Scientist: An isoleucine sits among lysines on a helix of this target, the zinc-binding region of a cytidine/deoxycytidylate deaminase.

The target reads: MKKTKNNFIEISIKVAEGNVLKNLGGPFGAVVVKNGKVIAAAGNSVTKKNDPTAHAEIEAIRKAAKKLKTFDLSSCEIYSSCKPCPMCLSAIYWANIKKIYYAANSKAAARAGFRDDFIYKEFAKPAEKRKIKEAQQNAPSKNNPFKLWKKSQQKVKY

The starting minibinder reads: SEEYYRGMSIDELVVEILNTYMELEAKGKITVKQQLDPVVQAVVNDDKEALIRQFQAYRERLAQ

In silico complex, binder last:
């Protein structure tokens, strides 16, 4: 089993290498695995797609969910060439993925120009101290979507 | 059959190749790490025919 997990890490690194060689985006790769089988592999597509959220982990999660026809990836593990950034970590939690394996640490990504430490520093601040300002707007509560959701007979909980 | 694989996207074919490699390694027939660079090169070159040839050859070995 150690050799098998090492193989999935190696695959994620090779995806990252191919991603750079094909000029699709940053040097990152990710693999979603279920029951010892590769479900999806993806690299960073940020610059190719003009999508700032198209990190390797995001792309791999989307491909795996589509392949398995479910939004619940609780049967899956993810193998990443580099420690997931805060956005990708949050996506992994929303996907219900149970385990993360990674090779390079965040310092290696930072040395290559992909820093995410500022995001953690922002999260640690009270909202009013952050650079991105947020404001709650008052709205009538008569017809709010949360009440519709609660009453919905057709809803799929997640 | 070759027609089945020609209907797959490159992404789908790569996943099938990788899983075939994992099974062959479990049978002691190959080392997965040694097979990855040819797959990467075929993907970089958009050479779907190379991927199909690699997959068919290894799938035949798996069936043995």
């Amino acid at each position: 089993m150690k050799k098998t997990k090492n193989n999935f890490i190696e695959i994620s690194i090779k995806v990252a290498e191919g991603n750079v060689l094909k000029n699709l985006g940053g040097p990152f790769g990710a693999v979603v695995v279920k029951n010892g089988k590769v479900i999806a592999a993806a690299g960073n597509s940020v610059t190719k797609k003009n999508d700032p959220t198209a990190h390797a982990e995001i792309e791999a999660i989307r491909k795996a969910a589509k392949k398995l026809k479910t939004f619940d990836l609780s049967s899956c593990e993810i193998y990443s060439s580099c420690k997931p950034c805060p956005m990708c970590l949050s996506a992994i939690y929303w996907a219900n993925i149970k385990k993360i394996y990674y090779a390079a640490n965040s310092k290696a990504a930072a040395r290559a120009g992909f820093r995410d430490d500022f995001i953690y520093k922002e999260f640690a601040k009270p909202a009013e101290k952050r650079k991105i300002k947020e404001a709650q707007q008052n709205a009538p509560s008569k017809n709010n979507p949360f009440k519709l959701w609660k009453k919905s007979q057709q809803k799929v909980k997640y | 059959s070759e027609e089945y694989y020609r209907g797959m996207s490159i992404d789908e074919l790569v996943v099938e190749i990788l899983n075939t490699y994992m099974e062959l390694e479990a049978k002691g027939k190959i080392t997965v790490k040694q097979q990855l660079d040819p797959v990467v090169q075929a993907v970089v070159n958009d050479d779907k025919e190379a991927l199909i040839r690699q997959f068919q050859a290894y799938r035949e070995r798996l069936a043995q």

Colleague: That is the target's I11. Every structure and outcome here is computed, not measured.

Scientist: Should I worry about E25R, K33E, D37Q and V44M in the binder?

Colleague: Yes, predicted binding is far worse, with no reliable pose. Binder E25, K33, D37 and V44 originally meet target K3 and N7, E10, K14 and L21, respectively. Two charge reversals may create repulsion, but no mutation is isolated.

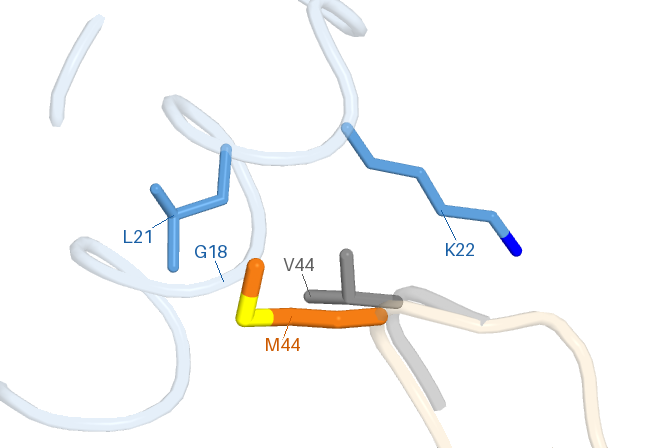
V44M overlaid on the earlier pose near target G18, L21 and K22, with the old side chain gray, the new orange and the target blue. Dashes in these pictures mark polar contacts in a single prediction; only those that persist from model to model count as bonds in the text.

Scientist: Does V32T push affinity up or down?

Colleague: Sharply down, in the prediction. Valine rests against target N7. Threonine is similar in size but more polar, though without a dependable pose the cause is unclear.

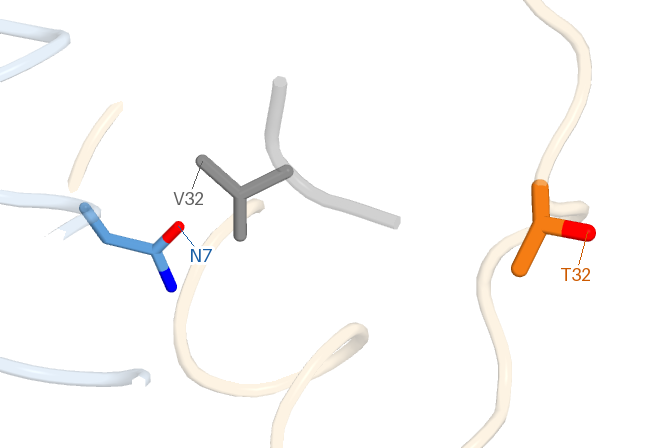
V32T overlaid on the earlier pose beside target N7.

Scientist: Do N19V, K33Q, L36V and D46S make a better or worse binder?

Colleague: A far worse one, computationally, with no convincing placement. Valine cannot make binder N19's side-chain hydrogen bond to the target's V38 backbone, and serine cannot keep D46's salt bridge to target K22. Either could contribute.

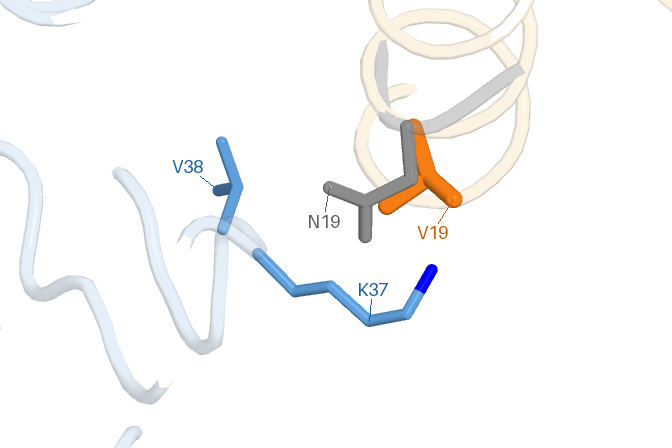
N19V overlaid on the earlier pose near target K37 and V38.

Scientist: Is L18S tighter or looser than the baseline?

Colleague: Predicted looser. Leucine packs against target I11, whereas serine only grazes I11 and V38. That greasy patch probably needs a larger nonpolar partner.

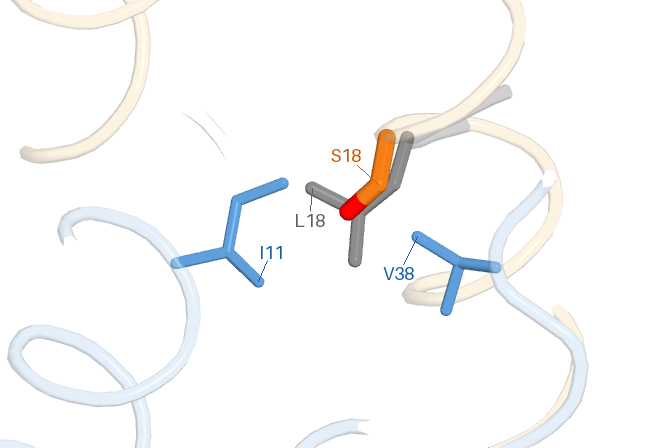
L18S beside target I11 and V38.

Scientist: Is V44I cause for concern?

Colleague: Yes, modelled binding falls steeply and the pose is uncertain. Valine touches target L21, and the contacts don't explain why one extra carbon costs so much.

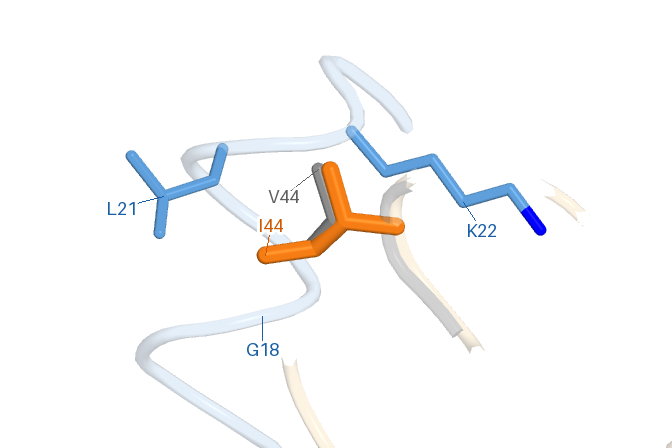
V44I near target G18, L21 and K22.

Scientist: Which way do N19W, E23D, V32Q and V40Y move affinity?

Colleague: Far down, by prediction, leaving no trustworthy pose. Binder N19, V32 and V40 lie against target V38, N7 and K14, so bulkier replacements may crowd the interface.

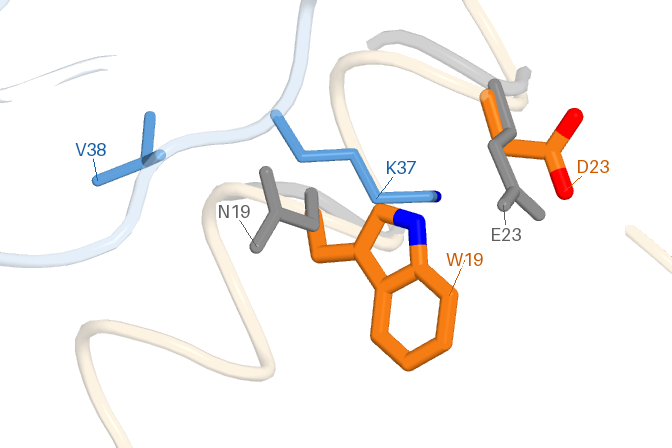
N19W and E23D overlaid on the earlier pose near target K37 and V38.

Scientist: Better or worse with T20V, Y21L, Q35M and V44I?

Colleague: Predicted better, so all four enter the baseline. Binder M35 gains packing against target N7 and I11, and I44 shifts from target L21 to G18 and K22. Binder positions 20 and 21 make no lasting contact. Since V44I alone fares badly, context evidently matters, but no single mutation earns the credit.

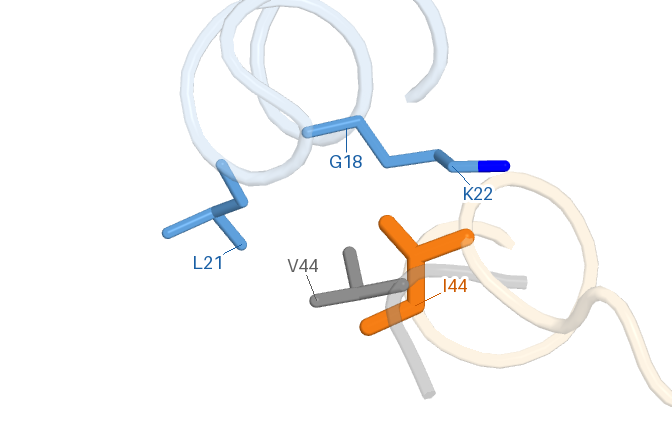
V44I near target G18, L21 and K22.

Scientist: Tighter or looser with L18Q, E25K, V43A and D46N?

Colleague: Much looser, as modelled, with no settled pose. Binder E25 pairs with target K3, which a lysine would likely repel. L18Q and V43A also strip nonpolar surface facing target I11 and V15.

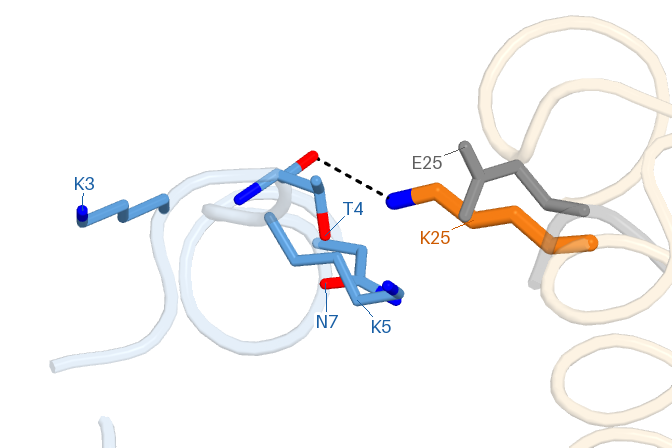
E25K near target K3, T4, K5 and N7.

Scientist: Should E25S with L36D worry me?

Colleague: Yes, predicted binding is much weaker. Binder S25 keeps the hydrogen bond to target N7 but loses the K3 salt bridge. Binder 36 trades packing on target E10 for a salt bridge with K14, which binder V40 no longer touches. The new charge pair apparently cannot cover the losses.

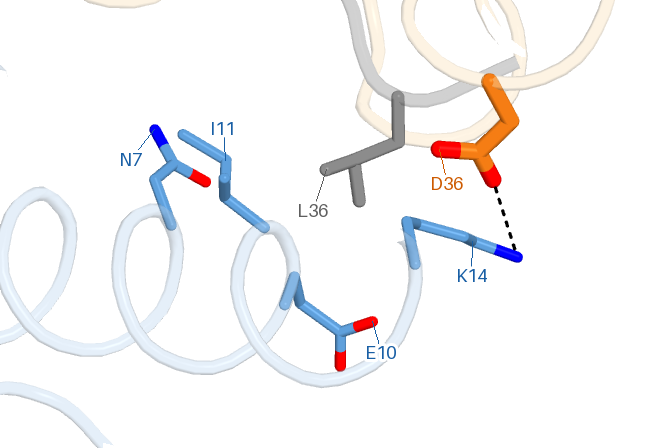
L36D among target N7, E10, I11 and K14.

Scientist: Up or down for L36K with I44L?

Colleague: Computed affinity goes far down. Binder 36 moves from target E10 to K14, perhaps an awkward meeting of positive charges. Binder L44 keeps target G18 and K22 and adds L24, so more contacts need not help.

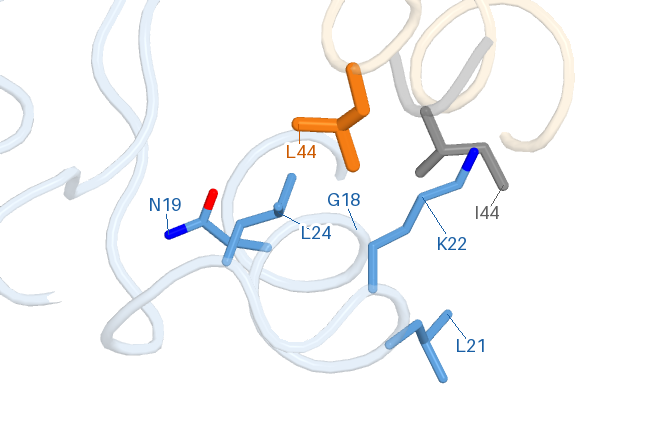
I44L near target G18, N19, L21, K22 and L24.

Scientist: Does E25D make a better or worse binder?

Colleague: A better one, in the prediction, and it joins the baseline. Aspartate keeps both links to target K3 and N7. Its shorter reach may seat the binder differently: binder M22 regains target T4, V32 reaches I11, and the V43 backbone hydrogen-bonds to K22.

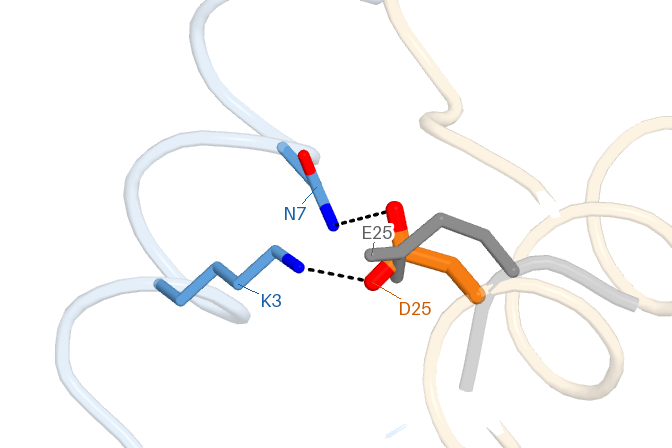
E25D beside target K3 and N7.

Scientist: Is the L18M, M22L, D25G and D46S variant tighter or looser?

Colleague: Predicted looser. The salt bridges to target K3 and K22 both vanish. Binder 18 swaps target V38 for A41, and binder 22 leaves T4 and N7 for I11. The rearranged packing seemingly fails to compensate.

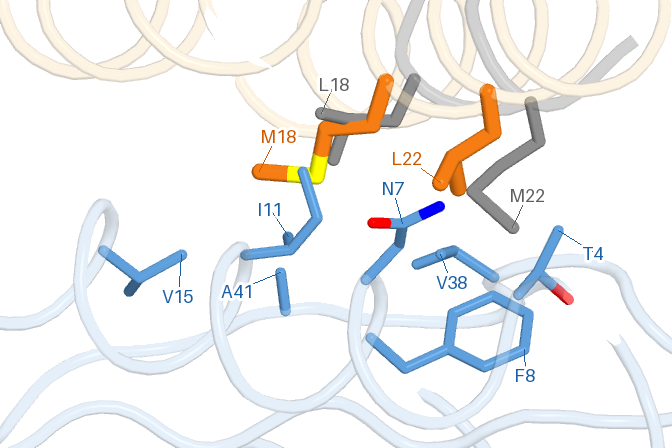
M22L and L18M among target T4, N7, F8, I11, V15, V38 and A41.

Scientist: Is D25Y a risk to binding?

Colleague: Yes, it is predicted to worsen. Tyrosine loses the bridge to target K3 and merely brushes N7, suggesting this spot prefers a compact acid.

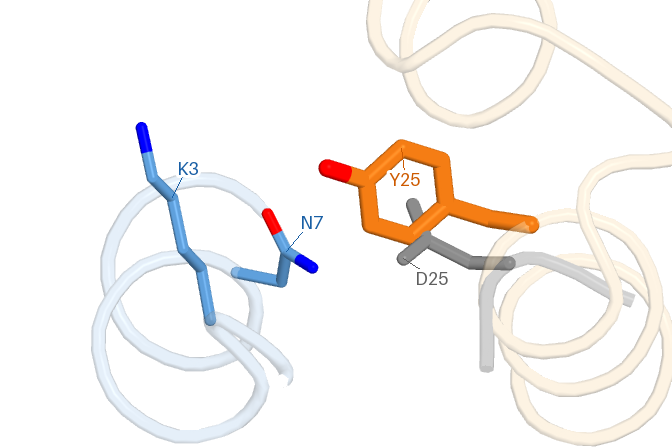
D25Y beside target K3 and N7.

Scientist: Does D46Y raise or lower affinity?

Colleague: Modelled affinity drops. Tyrosine lies against target K22 where aspartate forms a salt bridge, so the charge probably matters.

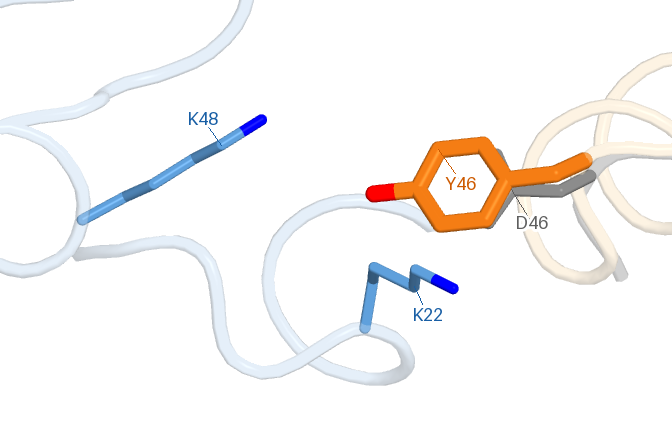
D46Y near target K22 and K48.

Scientist: Better or worse with D11G, L18I, N19D and L36Y?

Colleague: Far worse by prediction, with no credible pose. Glycine removes binder D11's bridge to target K63, and aspartate cannot donate N19's hydrogen bond. The two leucines facing target I11 change shape too, so blame is unassigned.

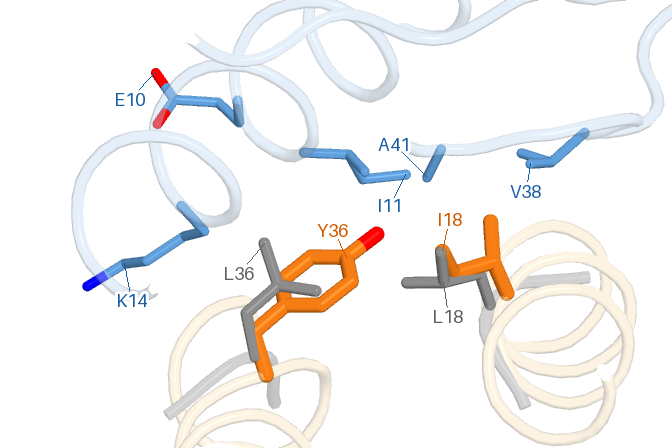
L36Y and L18I overlaid on the earlier pose near target E10, I11, K14, V38 and A41.

Scientist: Tighter or looser with Y5D and V40L?

Colleague: Predicted tighter, and both are kept. Binder 5 makes no stable target contact either way. Like valine, leucine packs on target K14, possibly covering more of its hydrocarbon stem. The contacts don't explain the gain: binder V43 loses its hydrogen bond, and D37 nears the like-charged target E17.

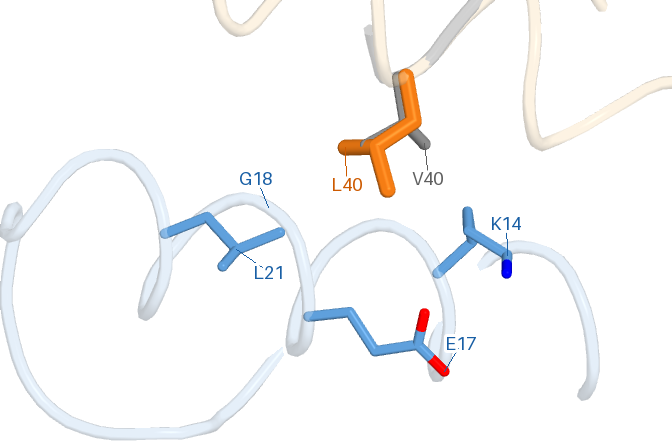
V40L near target K14, E17, G18 and L21.

Scientist: Which design is best overall?

Colleague: That one, predicted to bind far better than the start, with a confident interface. It carries Y5D, T20V, Y21L, E25D, Q35M, V40L and V44I.

Its sequence is: SEEYDRGMSIDELVVEILNVLMELDAKGKITVKQMLDPVLQAVINDDKEALIRQFQAYRERLAQ

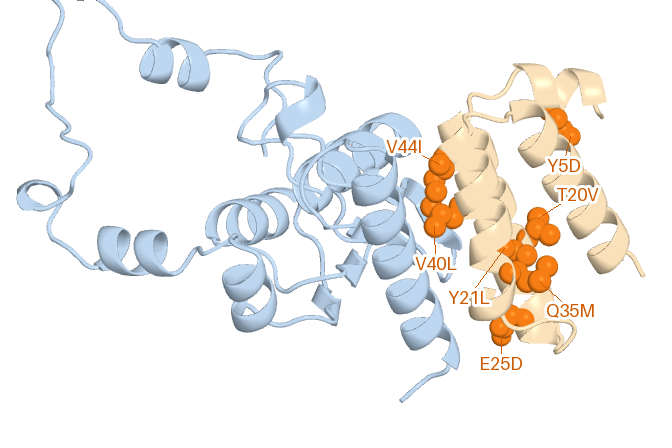
The final complex, with the target pale blue, the binder pale orange and changed side chains as orange spheres.

Scientist: What does this target want?

Colleague: The predictions favor a nonpolar center: binder L18, V32 and L36 around target I11, M22 against F8, L40 along K14 and I44 at L21. Around it, they favor acids at binder 11, 25, 37 and 46, facing target K63, K3, K14 and K22, with aspartate preferred at 25. Binder N19 holds the target's V38 backbone. Support for 11, 19, 22, 36 and 37 comes only from contacts and combined mutations. The predictions disfavor serine at 18, threonine at 32, tyrosine at 25 or 46 and, less certainly, a charge at 36. Even a conservative swap at 44 depends on the surrounding sequence.